A surface that mixes aromatic rings with small polar side chains and exposed backbone poses a double problem: a binder must cover the rings while replacing the hydrogen bonds that water gave the polar groups. Such was the site considered here on McrC, the 5-methylcytosine restriction system specificity protein of Clostridioides difficile, and the binder was a nanobody. All structures and outcomes were computed predictions, with no measured affinities behind them.

Target sequence, possibly a single domain: MWDNSFRETYIQDKSKFLLKNEQTGKKNFNLRPDIVLYDLKNEYEIIIDTKWKAIEVDSNVFYRSSDIYQMYAYITAYENAKRCILLYPCIQKDKNYSSWKLSESFKGKFIEAKTVRLDDIKNTKNDLKKIIFNYKF

Starting nanobody: QVQLQESGGGLVQAGGSLRLSCAASGSISSFNALGWYRQAPGKQRELVAVITDDGTNYADSVKGRFTISRDNAKNTVYLQMDSLRPEDTAVYYCNAVRFGRELEPYWGQGTQVTVSS

The predicted pose of the binder on its target:
């Protein structure tokens, strides 16, 4: 469902991003991210992976460690990628964000985990647009 | 500062087994993820297996043949490799990652695994 909403949001802004791949299969620990975008202005790749189920944990951590490590595997394997964004469904009113920068030979790369509202397609599209354009600081 | 040291590599016949060990100089319980990578000559490094607090996961090429595990008391991570094939020939690296303010990776030096037909 939200993969289709992502496509609709991306198509509306395709003058700024090129879709380079989409999820068609899995290979080698699922090292095929769901979506790879090319940022036309800044000339780097953005890797986006989505999870279908929200994680309910009793701490202030809304993500799985295994999912973050999968993003680490992606961002270190894609030489020209600078952002790797992991998206979870938002099941609460408040959005959740976490971000990690990489060091040493991967300096300048980031892993981001964010939630996206799925209650209304307008909210889904707006959240995805803000995430892709990095409107919040 | 944690150091990682792999051992247990070597030469083995196809269909055989090896157990790799990765000894840490400090506690491994502080890491969010522990994993094994491999790199064959002229090829890109690939993720083989990972263990975290929410389970284990494997590359499709090794699923059912390899098993990652850990012993926190011994500060050691293991990779049990069964039904080895010549295409498993590579240098195997231990990896540990902590999710702090930065994503903090640690790597071992690697151990050679060679599978002869």
């Amino acid at each position: 469902m939200w993969d289709n909403s992502f496509r609709e949001t991306y198509i509306q802004d395709k003058s700024k991003f090129l879709l380079k791949n989409e999820q068609t299969g899995k290979k080698n620990f699922n090292l095929r991210p769901d979506i790879v975008l090319y940022d036309l202005k800044n000339e780097y790749e953005i890797i986006i992976d989505t999870k279908w189920k929200a994680i309910e944990v009793d701490s202030n951590v809304f993500y799985r460690s295994s999912d973050i490590y999968q993003m680490y595997a992606y961002i270190t394997a894609y030489e020209n990628a600078k952002r790797c964004i992991l998206l979870y469904p938002c099941i609460q009113k408040d959005k959740n964000y976490s971000s990690w920068k990489l060091s040493e030979s991967f300096k300048g790369k980031f892993i981001e985990a964010k939630t996206v509202r799925l209650d209304d397609i307008k909210n889904t599209k707006n959240d995805l647009k803000k995430i892709i354009f990095n409107y919040k600081f | 500062q944690v150091q990682l040291q792999e051992s247990g590599g070597g030469l083995v016949q196809a269909g055989g087994s090896l157990r790799l060990s990765c000894a840490a100089s400090g506690s491994i319980s502080s890491f969010n993820a522990l994993g094994w990578y491999r790199q064959a000559p002229g090829k890109q490094r690939e993720l083989v297996a990972v263990i975290t607090d929410d389970g284990t996961n494997y590359a499709d090429s090794v699923k059912g043949r390899f098993t990652i595990s850990r012993d926190n008391a011994k500060n050691t991570v293991y990779l049990q490799m069964d039904s080895l094939r010549p295409e498993d020939t590579a240098v195997y690296y231990c990896n540990a990652v902590r999710f702090g303010r930065e994503l903090e990776p640690y790597w071992g030096q690697g151990t050679q695994v060679t599978v002869s037909s």

Residues were numbered sequentially along each chain, not by an antibody scheme. In the starting model, binder A33, Y37, L47, V50, N95 and V97 surrounded the target's helical Y69. CDR2 reached target F29 and R64 to S66, while CDR3 met target Y72 and the strand carrying W100 and K101.

## Trial 1: F99W

The CDR3 edit F99W scored above the starting design. Phenylalanine had rested against target S65 and I68; tryptophan kept both and also reached target W100. The pose shifted, and binder N95 lost its packing against target Y69. The larger ring probably paid for this by bridging helix and strand with more buried surface. F99W was carried forward.

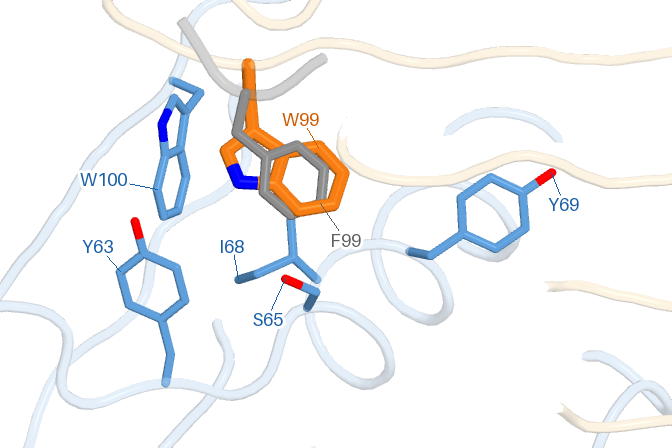
F99W near target S65, I68 and W100, with the old side chain gray, the new one orange and target residues blue. The close-ups each come from a single predicted structure, whose polar contacts are dashed; the description keeps to bonds found in a majority of the models.

## Trial 2: L103S/P105A

L103S/P105A, both in CDR3, ranked far lower than the best design so far. Binder L103 had touched target Y72 and L102 and paired its backbone with target K101 and S103, while binder P105 lay against Y72. The variant could not be placed reliably. Both edits removed nonpolar surface, a plausible cause, but their effects were not separable.

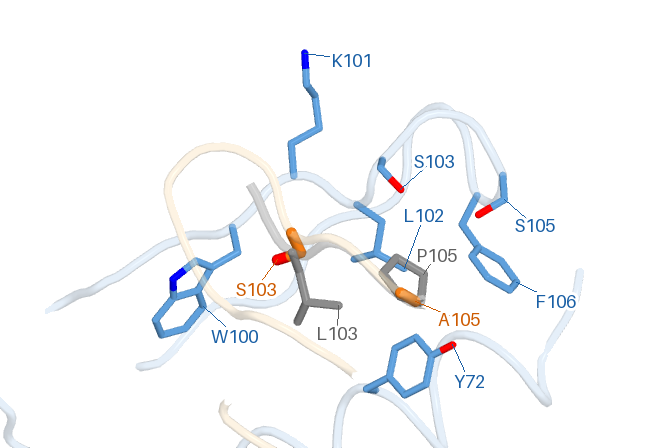
L103S/P105A laid onto the earlier pose, near target Y72, K101, L102 and S103.

## Trial 3: N32S/Y58R

With N32S/Y58R, predicted affinity was much lower, and the binding position became uncertain. Binder N32 in CDR1 had only grazed target S65, as Y58 in CDR2 had grazed target F29. Such faint contacts did not explain the loss.

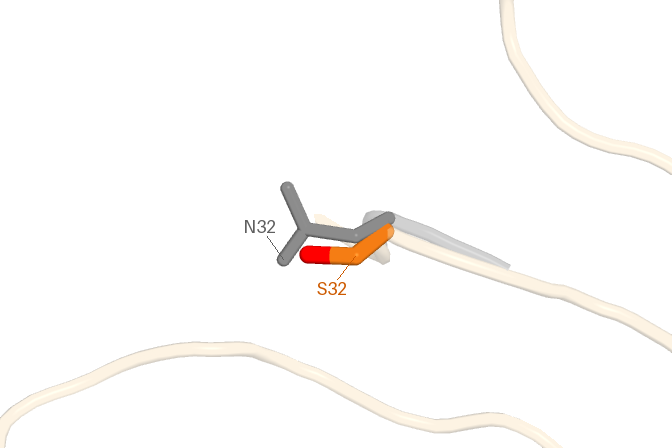
N32S laid onto the earlier pose, with no target residue close enough to be drawn.

## Trial 4: P105L

P105L alone was predicted to impair binding severely. The binder's proline had sat against target Y72, and the leucine variant gave no dependable model of the complex. Leucine offers more nonpolar surface, but its branched side chain may have fitted poorly in this space.

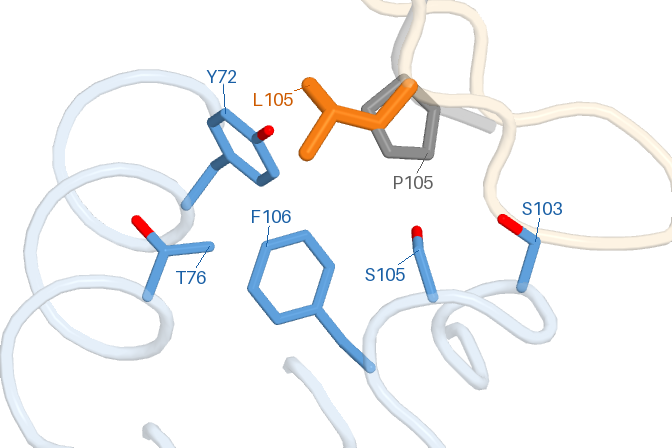
P105L laid onto the earlier pose, near target Y72, T76, S103 and F106.

## Trial 5: V50F

V50F in CDR2 ranked higher than the best design so far. Valine had touched target F29 and Y69; in a shifted pose, phenylalanine lay against target S66 and Y69. Binder N95 regained its packing with Y69, and binder W107 now met target Y72. The ring probably filled the space beside Y69 better and helped seat its neighbours. The best design so far now carried V50F/F99W.

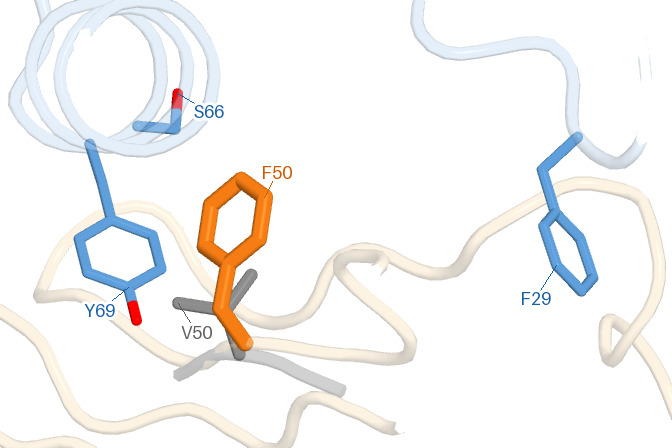
V50F beside target F29, S66 and Y69.

## Trial 6: P105F

P105F scored far below the best design so far. Replacing the binder proline that touched target Y72 left the complex without a trustworthy arrangement. An aromatic ring might in principle have stacked on that tyrosine, but the result, like that for leucine, suggested little room for a large hydrophobic group.

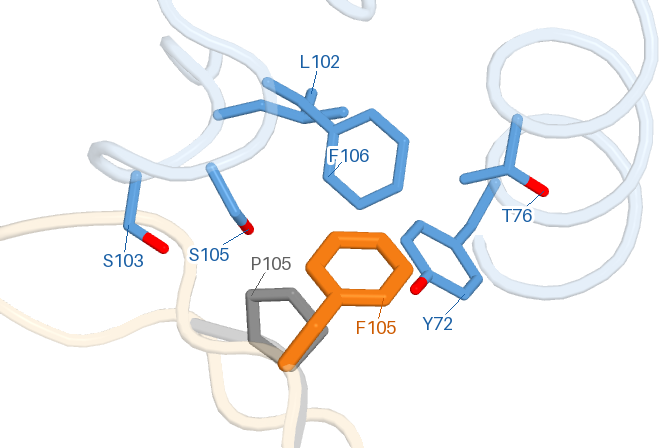
P105F laid onto the earlier pose, near target Y72, T76, S103 and F106.

## Trial 7: A33L/T52Y

Predicted affinity was sharply lower for A33L/T52Y. Binder A33 in CDR1 had sat against target Y69, and T52 in CDR2 against target S65 and S66. No convincing placement emerged for the variant. Both edits enlarged a small residue facing the helix, so either could have crowded it.

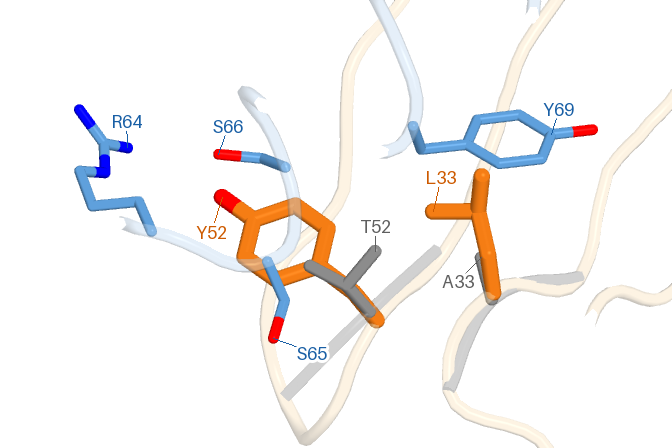
A33L/T52Y laid onto the earlier pose, near target R64, S65, S66 and Y69.

## Trial 8: A33P

A33P ranked much lower, and its docking was unresolved. The binder's alanine had offered just a methyl group to target Y69. Proline adds a ring, removes the backbone NH and restricts backbone angles, so it may have disturbed either this close fit or the end of CDR1.

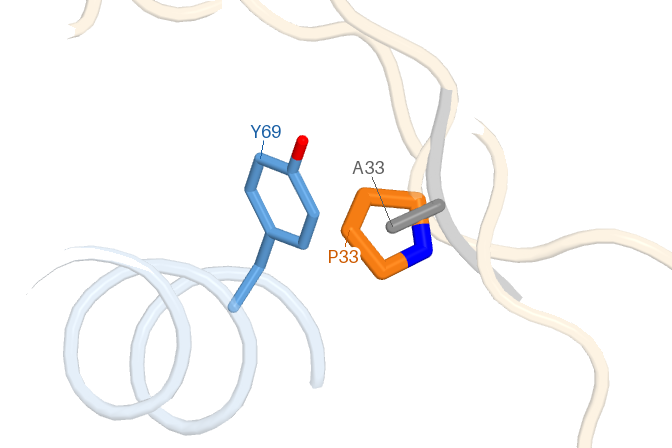
A33P laid onto the earlier pose, beside target Y69.

## Trial 9: N95W

N95W, at the base of CDR3, was predicted to impair binding greatly. Asparagine had both touched target Y69 and hydrogen-bonded to it. The variant adopted a different pose, in which tryptophan lay against target L118 and bonded to its backbone. The indole was probably too large for the original site, and its new contacts did not compensate.

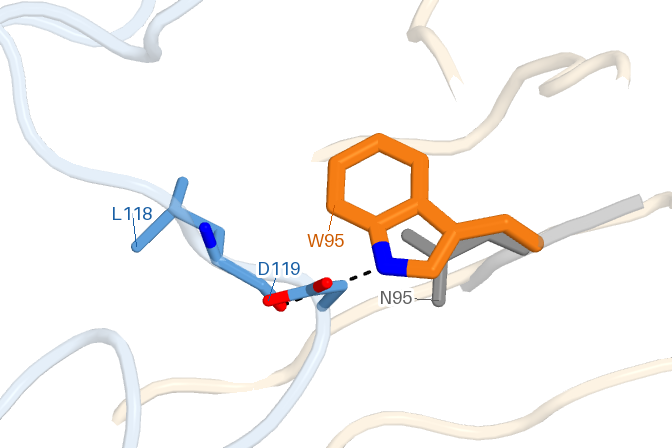
N95W near target L118 and D119, with the old binder laid onto the new pose.

## Trial 10: G35L

G35L in CDR1 scored well below the best design so far. The binder's glycine had made only marginal contact with target Y69, and with leucine the pose was in doubt. A position with little contact can still matter: the absence of a side chain may have been what left room for the tyrosine.

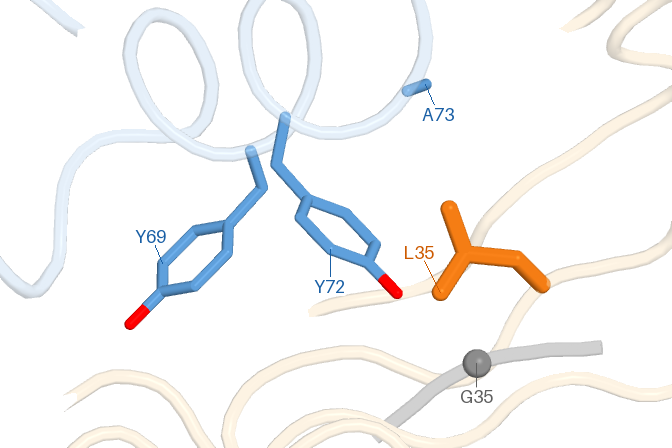
G35L near target Y69, Y72 and A73.

## Trial 11: G100T/R101K

The CDR3 pair G100T/R101K ranked far lower and yielded no reliable complex. Binder G100 had made a backbone hydrogen bond to target W100, whereas binder R101 merely brushed target K101. The lysine preserved the charge, while threonine may have resisted a backbone shape open to glycine, though neither edit was tested alone.

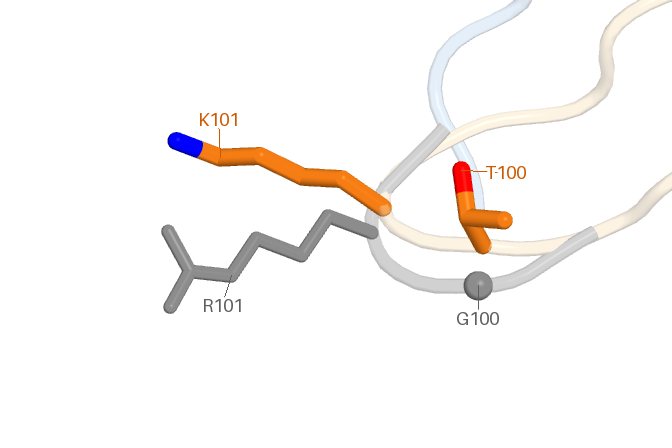
G100T/R101K laid onto the earlier pose, with no target residue close enough to be drawn.

## Trial 12: D54T

For D54T in CDR2, predicted affinity was far lower. The aspartate had formed a salt bridge with target R64, hydrogen-bonded to the backbone of target S65 and S66, and both touched and bonded to S66 itself. The variant had no well-defined position. A carboxylate suits an arginine and the free NH groups at the start of a helix, and neutral threonine probably could not serve both.

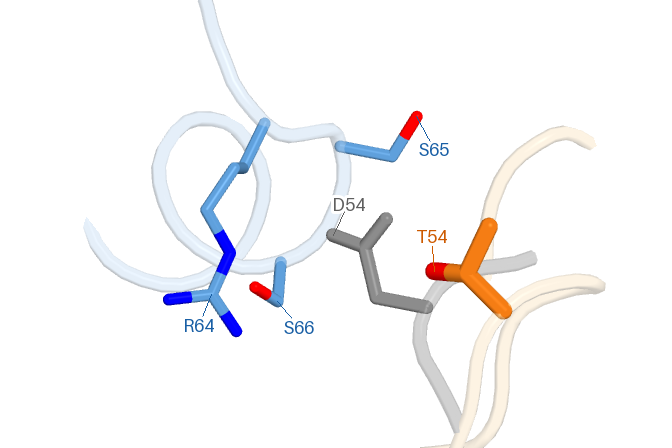
D54T laid onto the earlier pose, near target R64, S65 and S66.

## Trial 13: E102S

E102S in CDR3 ranked about level with the best design so far. In that design the glutamate only skimmed target K101 and S103; serine similarly skimmed target W100 and K101. Binder N95 lost its packing against target Y69 without evident cost. The acid seemed to contribute little here, and the edit was not kept.

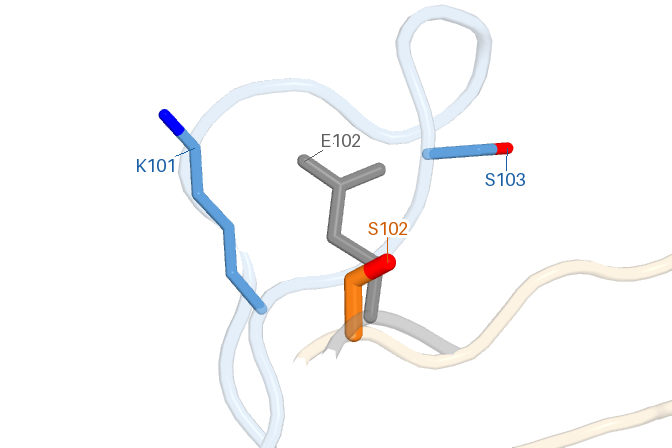
E102S near target K101 and S103.

## Trial 14: A33V/A59P

A33V/A59P was predicted to impair binding substantially, and the variant could not be located on the target with any certainty. Binder A33 had contacted target Y69, while A59 in CDR2 lay at the margin of target N30. Valine fitted the pattern of larger residues faring poorly at binder position 33, but the proline could also have been responsible.

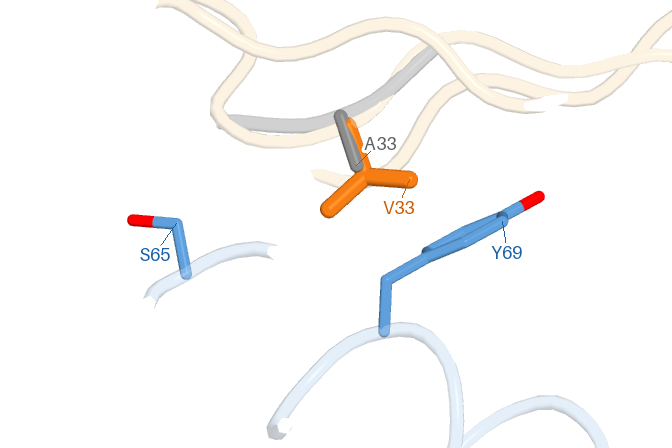
A33V laid onto the earlier pose, near target S65 and Y69.

## Trial 15: L103I/P105D

L103I/P105D in CDR3 was predicted to improve binding. Isoleucine kept leucine's contacts with target Y72 and L102 and its backbone pairing with target K101 and S103. It added contacts with target W100 and I111 and further backbone bonding to S103. Where proline had simply touched Y72, aspartate hydrogen-bonded to target Y72 and S103 and lay against target Y72 and F106. Elsewhere, binder N95 traded its packing on target Y69 for a hydrogen bond to Y72, and binder E102 settled against target K101.

Isoleucine's branching favors extended backbone, which may have suited the strand pairing, and aspartate could accept bonds from hydroxyls as alanine, leucine and phenylalanine could not. Neither edit could be credited alone. Both joined V50F/F99W in the best design so far.

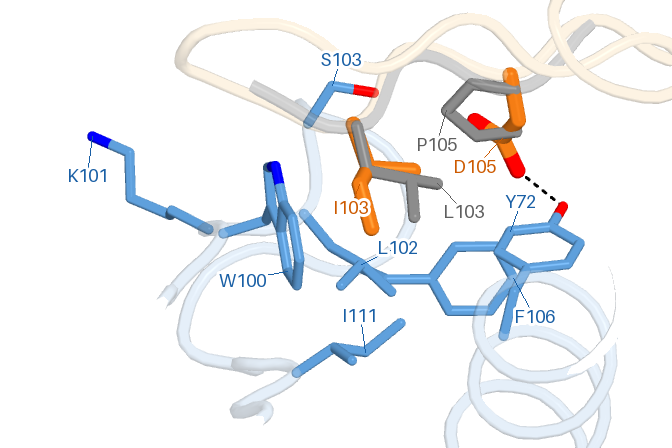
L103I/P105D among target Y72, W100, K101, L102, S103, F106 and I111.

## Trial 16: G100L/I103R

G100L/I103R scored far below the best design so far, with no credible placement. Binder G100 had bonded through its backbone to target W100, and I103 had lain among target Y72, W100, L102 and I111 while pairing with the target's backbone. Burying arginine there could have been costly, as could losing glycine's flexibility, and the trial did not distinguish the two.

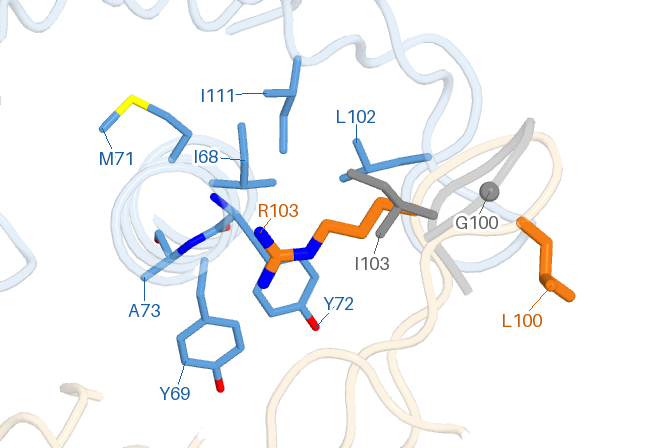
G100L/I103R laid onto the earlier pose, near target I68, Y72, L102 and I111.

## Trial 17: F50V/D105P

F50V/D105P, which restored two starting residues, ranked much lower. Binder F50 had by then contacted target F29, S66 and Y69, and valine gave up S66. Proline still touched target Y72 but lost aspartate's hydrogen bonds to Y72 and S103 and its contact with target F106. The bond from binder N95 to Y72 and the salt bridge from binder E102 to target K101 also vanished, although binder D60 gained a bond to target N30. Thus I103 did not sustain the ranking without F50 and D105, whose separate shares remained unclear.

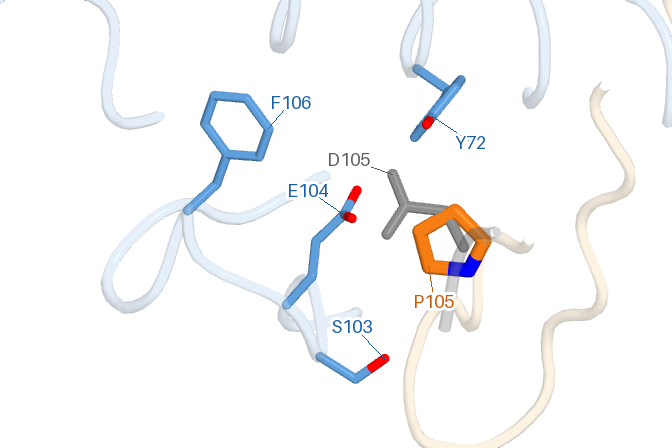
D105P near target Y72, S103 and F106.

## Trial 18: F50L

With F50L, predicted affinity was markedly lower and the binding mode was uncertain. The binder's phenylalanine had spanned target F29, S66 and Y69. Leucine, like valine, is hydrophobic but lacks a broad flat face, which suggested that aromatic shape mattered at this position.

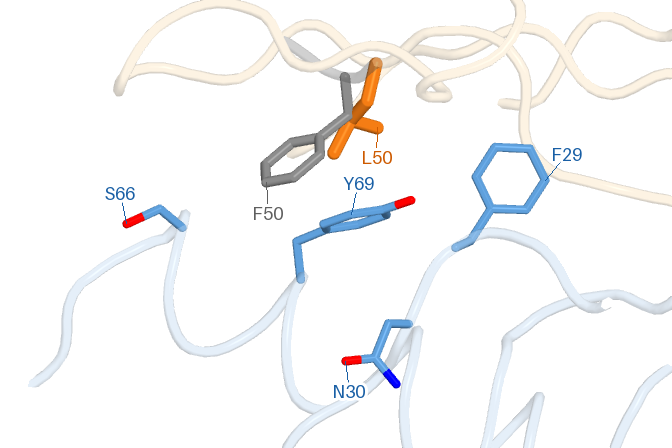
F50L near target F29, N30, S66 and Y69.

## What the target favored

The best design overall was that of trial 15, carrying V50F/F99W/L103I/P105D. It ranked far higher than the start, although its predicted interface was only moderately confident.

Final nanobody: QVQLQESGGGLVQAGGSLRLSCAASGSISSFNALGWYRQAPGKQRELVAFITDDGTNYADSVKGRFTISRDNAKNTVYLQMDSLRPEDTAVYYCNAVRWGREIEDYWGQGTQVTVSS

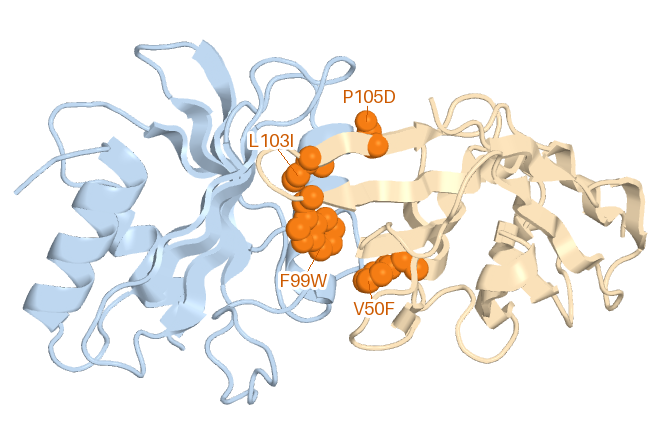
The final complex, with the target pale blue, the binder pale orange and side chains that differ from the start as orange spheres.

The predictions favored an interface built around target Y69 and Y72. Near Y69, they preferred aromatic F50 alongside small A33 and G35 on the binder, with binder Y37 and N95 supplying hydrogen bonds. Binder W99 linked target I68 to target W100, and acidic binder D54 met target R64 and the start of the helix.

Near target Y72, the favored combination was a branched hydrophobic residue at binder 103, paired with the target's backbone, and an aspartate at binder 105 that bonded to target Y72 and S103. Binder 102 tolerated serine in the one setting tested.

The predictions argued against added bulk at binder 33, 35 and 95, leucine or phenylalanine at 105, an aliphatic residue at 50, and removal of the acid at 54. On weaker evidence, drawn only from paired edits, they also discouraged replacing binder G100 or putting a polar or charged side chain at binder 103.